The target is a PRC-barrel domain protein from Methanohalophilus. The site is a stretch of strands with a largely hydrophobic surface, bordered by loops and helical segments that bring in aromatic and acidic side chains.

Target sequence: MNGSAPKFLSASTIEKDKVEDLNGEDIGHIEELMIDLDFGTVAYAALSFKDKLFAVPWEALSLKEGEHRFVFHHDRSLLEESEGFDRDNWPLSNERKWLTDVYSKYGFAPYWEK

The starting design is a 66-residue minibinder: SVEAQIRYQTKKFIKILKRNGLFGRPNVPKILHNFIMQFRNHISPSELPEYRRAAKRIIKEVLAEQ

Co-folded model of the target and the binder:
Amino acid sequence: MNGSAPKFLSASTIEKDKVEDLNGEDIGHIEELMIDLDFGTVAYAALSFKDKLFAVPWEALSLKEGEHRFVFHHDRSLLEESEGFDRDNWPLSNERKWLTDVYSKYGFAPYWEK
Amino acid sequence: SVEAQIRYQTKKFIKILKRNGLFGRPNVPKILHNFIMQFRNHISPSELPEYRRAAKRIIKEVLAEQ
Repeated sequence: MNGSAPKFLSASTIEKDKVEDLNGEDIGHIEELMIDLDFGTVAYAALSFKDKLFAVPWEALSLKEGEHRFVFHHDRSLLEESEGFDRDNWPLSNERKWLTDVYSKYGFAPYWEK
Repeated sequence: SVEAQIRYQTKKFIKILKRNGLFGRPNVPKILHNFIMQFRNHISPSELPEYRRAAKRIIKEVLAEQ
């Protein structure tokens, strides 16, 4: 249990799918997906918002029916009040505590605790 | 339709996996299933069984086409 850091593999998207908030307003796009190969799941999406990247659990997004867009199911203030990161300075991939805090912020149970 | 969206997103995610050299892995079907089912928090409880069935079926169909 201890001593095993998560292994994430980054997966670039081709089209950088657009993301709207609950009011239908554009807030950014999906820059990359971080895939946890050990669990076979998307650990988080890197959402580009106001020129910064934010880690968002995949569960915080939904498909917009009939469109090639996602909906962000929280208030944008959650992003505005968060510390974003730059493309050049990604969070350390081996810090499960950090990702636990991300999931908790969004109100989701981490996938590795299922 | 929801099924059209599942099919579109499955094909899109397969493209992403192929681009990143991940498509040949044995756990690809699980990854696809988890990718699609992570949207379930936004599906009503009454619709979730049909969503789960559609996801399973469509992923199998799309993988067979590859």

All the structures and binding outcomes here come from a prediction model, and none has been measured. Each variant is built on the best design so far, which I'll call the working design, and compared with it.

The first variant has N to Q at position 27 and F to P at position 39. Against the starting design, it wins on predicted affinity. In the binder's second helix, N27 hydrogen-bonds to the backbone of target L37, whereas Q27 rests against that residue. In the following loop, binder F39 reaches target W58, L61, S62, L63 and F70, while proline touches only W58. Elsewhere, binder N20 gains a hydrogen bond to the target backbone, and binder Q38 and H42 lose theirs. These contacts don't readily explain the gain, but both mutations carry forward.

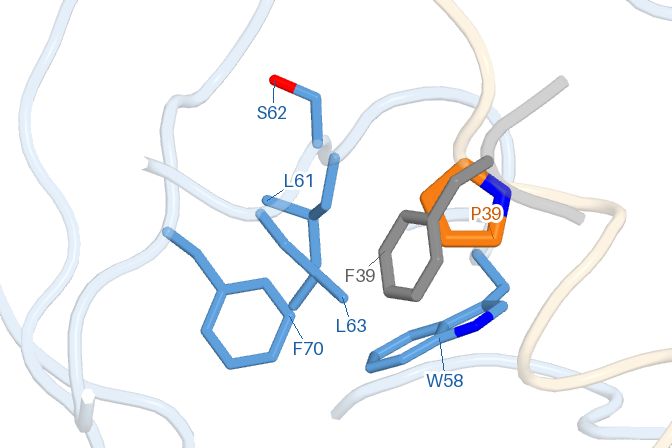
F to P at position 39, with the old side chain gray, the new one orange, and target W58, L61, S62, L63 and F70 blue. Each close-up shows one of several predicted models, with close polar atoms joined by dashes; a bond that most other predictions lack is treated as absent in the text.

Let's talk about R to L at position 25 with Q to R at position 38. The pair badly hurts predicted binding. In the working design, loop residue R25 lies against target L37, and Q38, in the second helix, against target W58. The variant can't be placed reliably on the target, so there are no new contacts to explain the loss.

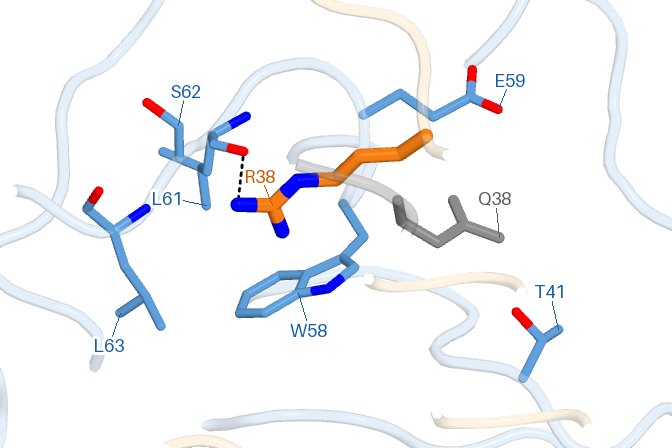
Q to R at position 38, near target T41, W58 and E59.

Next come Y to H at position 8, Q to R at position 27 and F to W at position 35. This variant is expected to bind less tightly than the working design. The binder sits differently: H8, in the first helix, loses the tyrosine's contact with target E67, and R27 trades target L37 for the backbone of target D38. Binder F35 touches and hydrogen-bonds to target W58, but W35 meets target I35 and G40 instead. Possibly the larger ring doesn't fit beside W58.

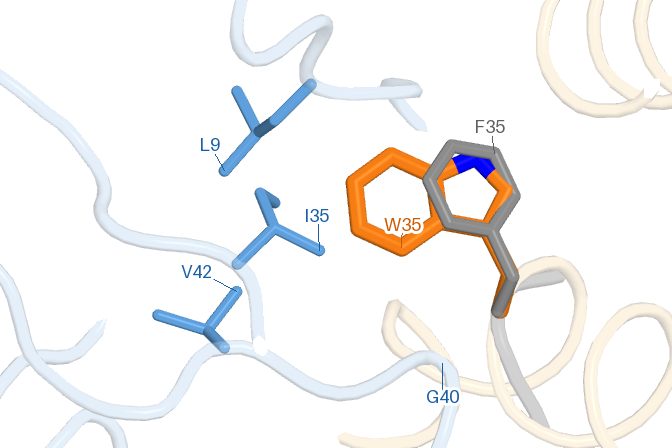
F to W at position 35, with the old binder laid onto the new pose near target L9, I35, G40 and V42.

Combining Q to E at position 5, Q to F at position 9 and F to N at position 13 is a large loss for predicted binding. All lie in the first helix, where Q5 grazes the target around E65, Q9 touches target L63 and F13 touches target L33. No dependable pose emerges. Putting a polar amide against a hydrophobic surface is a plausible cause, though it isn't isolated.

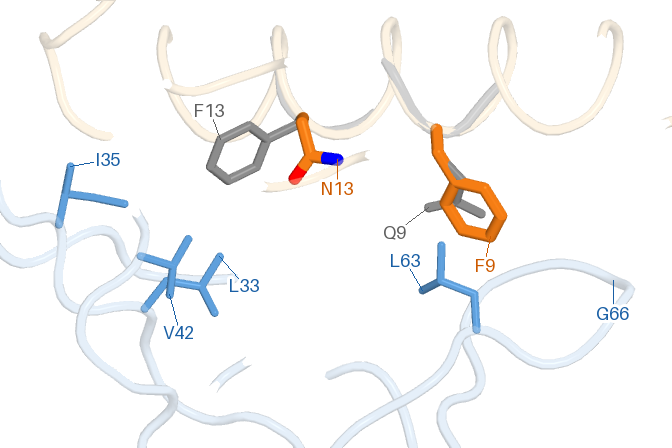
Q to F at position 9 and F to N at position 13, overlaid on the earlier pose near target L33, V42 and L63.

When introduced together, Y to H at position 8 and F to W at position 13 severely impair modelled binding. The original rings contact target E67 and L33 respectively, and where their replacements sit is uncertain. Tryptophan may be too bulky at position 13, but the histidine could also contribute.

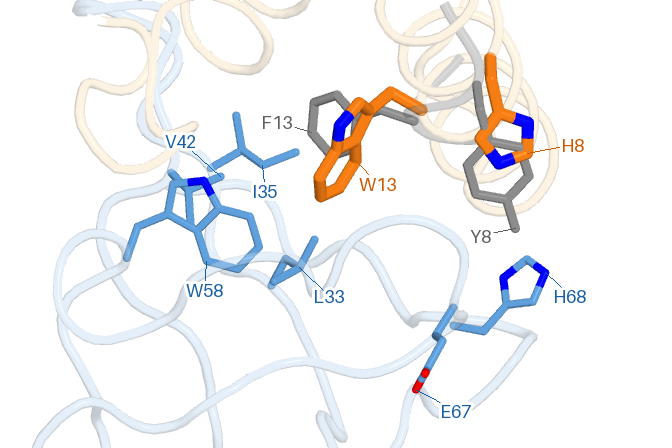
F to W at position 13 and Y to H at position 8, with target L33, W58, E67 and H68.

K to P at position 12 plus F to Y at position 35 makes predicted binding much weaker. Binder K12 forms a salt bridge with target D17 and binder F35 lies against target W58, but the variant has no trustworthy placement. Proline removes the charge and probably disturbs the first helix, while tyrosine adds a hydroxyl that may be costly to bury.

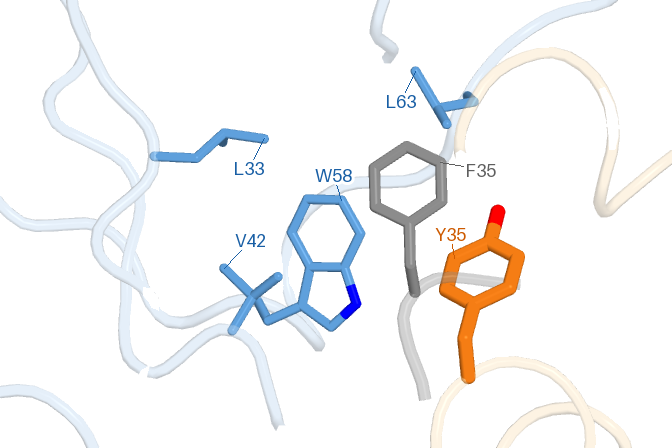
F to Y at position 35, with target L33, V42, W58 and L63.

Another variant pairs F to Y at position 35 with N to Y at position 41. Against the working design, it loses heavily on predicted affinity. Binder loop residue N41 only brushes target E59, S62 and H73, and the new complex is too uncertain to read. The tyrosine shared with the previous variant is suspect, although neither tests it alone.

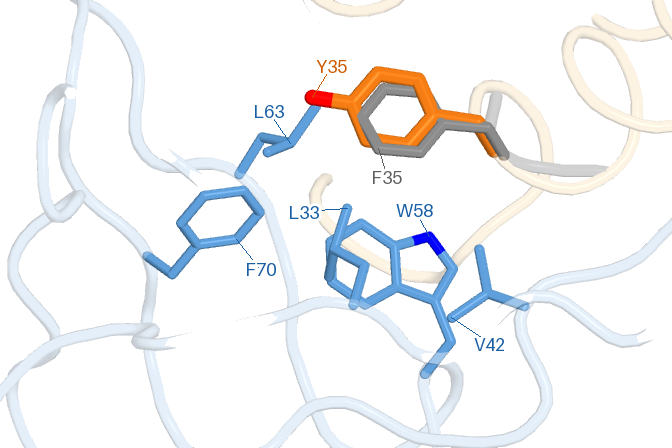
F to Y at position 35, overlaid on the earlier pose near target V42, W58 and F70.

Now take K to Q at position 12 with I to T at position 31. This hurts computed binding greatly. Neutral glutamine can't keep the salt bridge to target D17. Binder I31, in the second helix, nestles against target I35 and G40, a spot that smaller, more polar threonine probably suits less well. Without a credible pose, I can't separate the two effects.

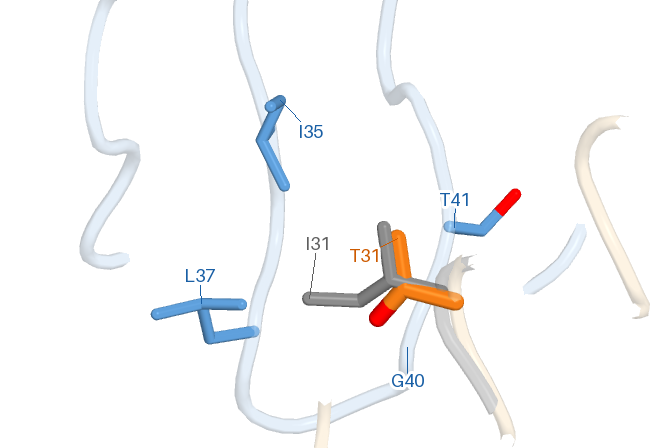
I to T at position 31, with target I35, L37, G40 and T41.

The variant with Q to W at position 9, R to L at position 25 and F to L at position 35 is expected to bind far more tightly than the working design. Where Q9 touches only target L63, W9 spreads over target L63, H68 and F70. L25 keeps the contact with target L37. L35 retains both the packing and the backbone hydrogen bond with target W58, and adds target V42. Binder F13 now reaches W58 too. My reading is that the indole covers more hydrophobic surface while leucine fits more comfortably than a ring, but the credit belongs to the set. All three join the working design.

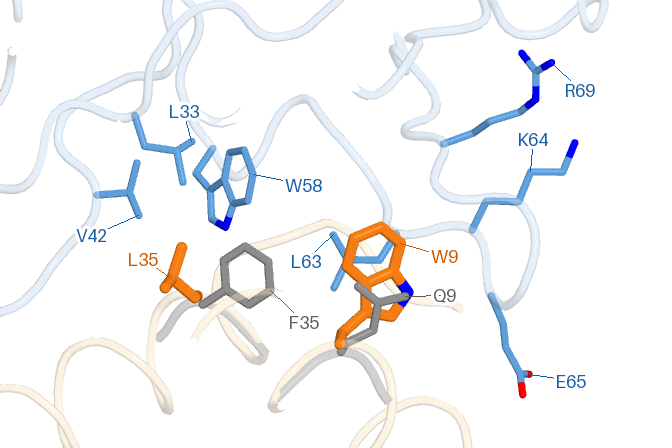
F to L at position 35 and Q to W at position 9, with target V42, W58 and L63.

Introduced into this binder, Y to L at position 8, I to D at position 31 and R to I at position 40 sharply impair predicted binding. Beforehand, Y8 hydrogen-bonds to target H68, I31 sits against target I35 and G40, and loop residue R40 touches target H73 while pairing backbones with target L61. Afterwards, no convincing pose is found. A carboxylate in the isoleucine's nonpolar spot seems especially unfavorable.

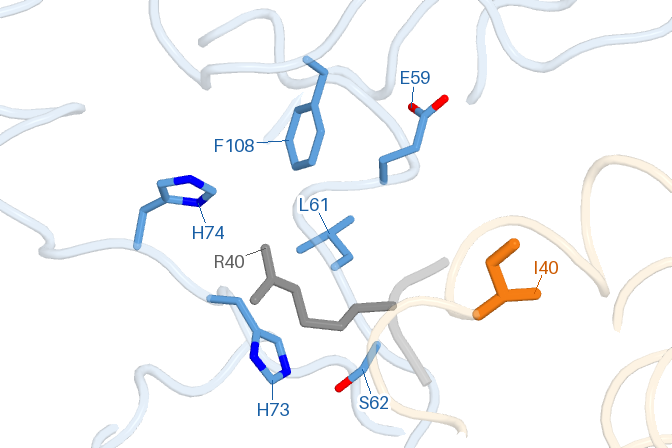
R to I at position 40, overlaid on the earlier pose near target L61, S62 and H73.

K to R at position 30 with Q to R at position 38 makes modelled binding stronger. R30, in the second helix, does what the lysine does, touching target G40 and hydrogen-bonding to the backbone of target F39. Q38 already bonds to target E59 and the backbone of target V42. R38 keeps the backbone bond, forms a salt bridge with E59, hydrogen-bonds to target T41 and Y103, and leans on target Y111. Its reach and charge probably help, and both mutations are kept. Notice that the same arginine appeared earlier in a heavy loss, which suggests that its surroundings matter.

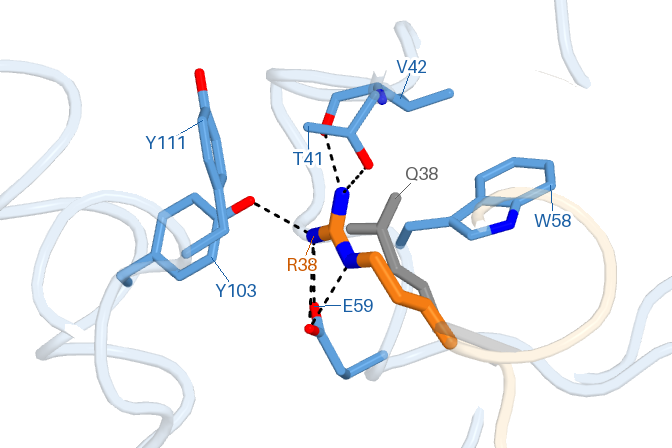
Q to R at position 38, with target T41, V42, W58, E59, Y103 and Y111.

The next variant carries R to A at position 19, I to M at position 31 and R to Y at position 40. It loses to the working design on predicted affinity by a wide margin. A19, in the first helix, still touches target I14. M31 still meets target I35 and G40 but loses the backbone hydrogen bond to G40, and Y40 keeps no stable contact in place of those with target L61 and H73. Methionine may seat the helix less well, though these modest changes only partly explain the drop.

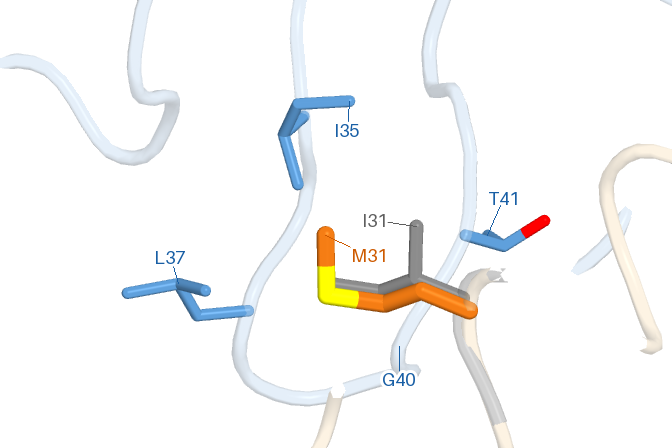
I to M at position 31, with target I35, L37, G40 and T41.

Let's talk about R to L at position 30, L to F at position 35 and P to F at position 39. Together they hurt predicted binding severely. L30 loses the hydrogen bond to target F39, and binder F35 only skims target W58, without the leucine's contact with target V42. Binder F39 adds target F70 to the proline's partners, but binder I31 loses its backbone bond to target G40. The two rings may be nudging the second helix out of place.

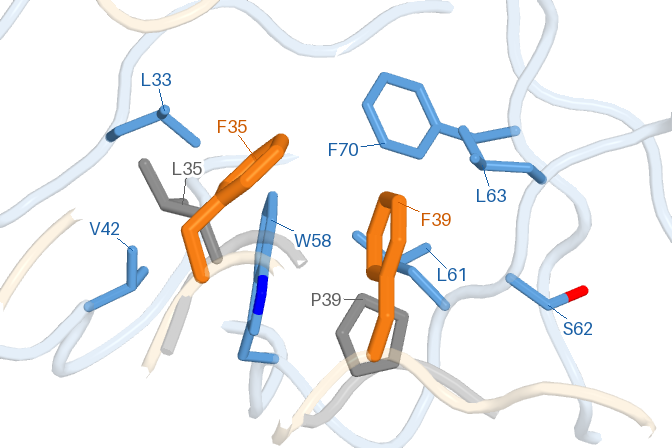
P to F at position 39 and L to F at position 35, with target V42, W58, L63 and F70.

With F to W at position 13, I to N at position 16 and R to L at position 40, the variant is expected to bind far less tightly. In the working design, F13 now sits among target W58, L63 and F70, its helix neighbor I16 touches target T13, and R40 meets target L61 and H73. The variant's placement is unresolved. Both variants with W13 fare badly, consistent with limited room there, though each has other mutations.

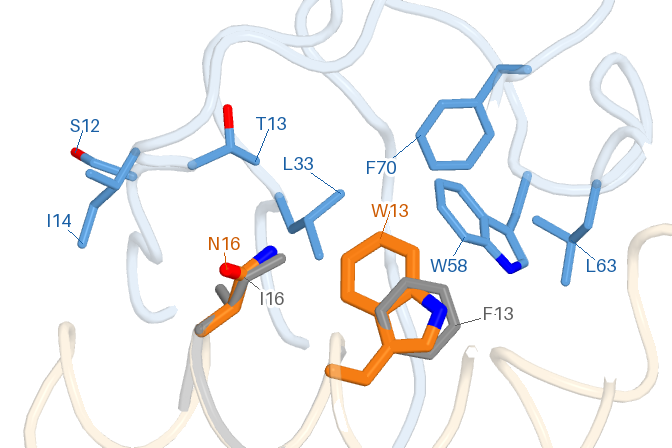
F to W at position 13 and I to N at position 16, overlaid on the earlier pose near target T13, W58, L63 and F70.

Q to E at position 5 with R to A at position 40 is roughly neutral for predicted binding. E5 keeps the contact with target E65 and adds hydrogen bonds to target H68 and the backbone of target G66, while A40 lets go of target L61 and H73. The changes may cancel, or neither may matter much. The working design stays as it is.

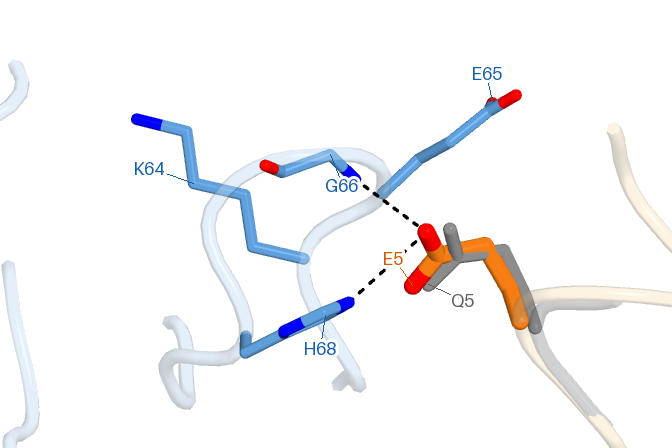
Q to E at position 5, with target K64, E65, G66 and H68.

When introduced together, Y to L at position 8, W to Q at position 9 and L to M at position 22 impair computed binding. L8 gives up target H68 and only grazes target G66. Q9 keeps target L63 but lacks the tryptophan's reach to target H68, R69 and F70. In the binder's loop, M22 extends the contact with target L9 to S10 and A11, apparently too little to make up for the missing aromatics.

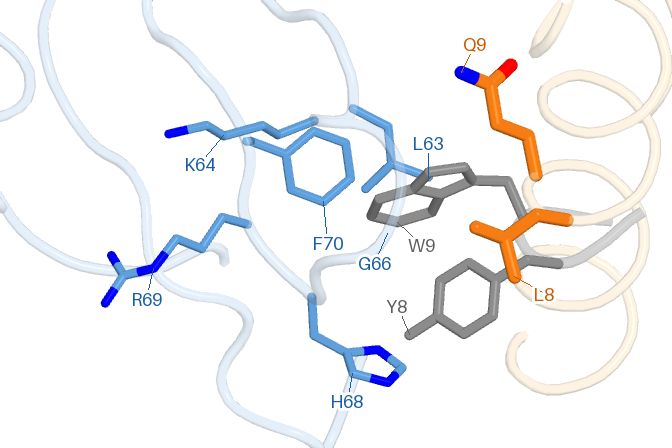
W to Q at position 9 and Y to L at position 8, with target L63, G66, H68, R69 and F70.

The best design overall differs from the start by carrying W9, L25, Q27, R30, L35, R38 and P39. It is predicted to bind far better than the starting design, and its interface is modelled with confidence.

Final sequence: SVEAQIRYWTKKFIKILKRNGLFGLPQVPRILHNLIMRPRNHISPSELPEYRRAAKRIIKEVLAEQ

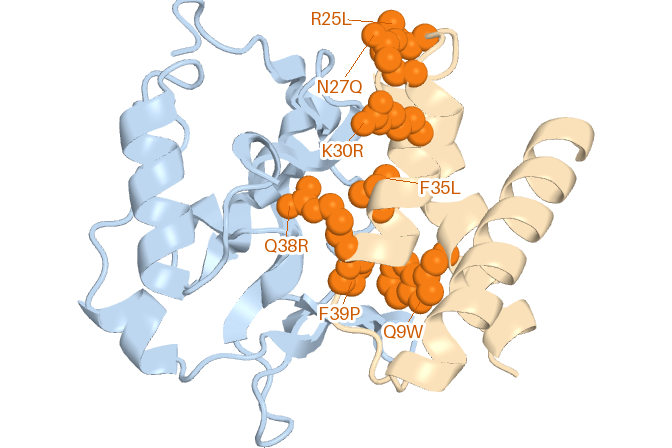
The final complex, with the target pale blue, the binder pale orange and the side chains that differ from the start as orange spheres.

What the predictions favor is a hydrophobic center of carefully sized side chains. On the binder's first helix, that means tryptophan at position 9 and phenylalanine at position 13 over target L63 and F70, with tyrosine at position 8 beside target H68. On the second helix, it means isoleucine at position 31 against target I35 and G40, and leucine at position 35 against target V42 and W58, followed by a compact proline at loop position 39.

Around that center they favor long, positive side chains: lysine at position 12 for target E15 and D17, arginine or lysine at position 30 for the backbone of target F39, and, in this improved background, arginine at position 38 for target E59 and Y103. They lean against aromatics at position 35, tryptophan or asparagine at position 13, and replacing binder K12 or I31. Because every variant changes several residues, these preferences are inferences from combinations.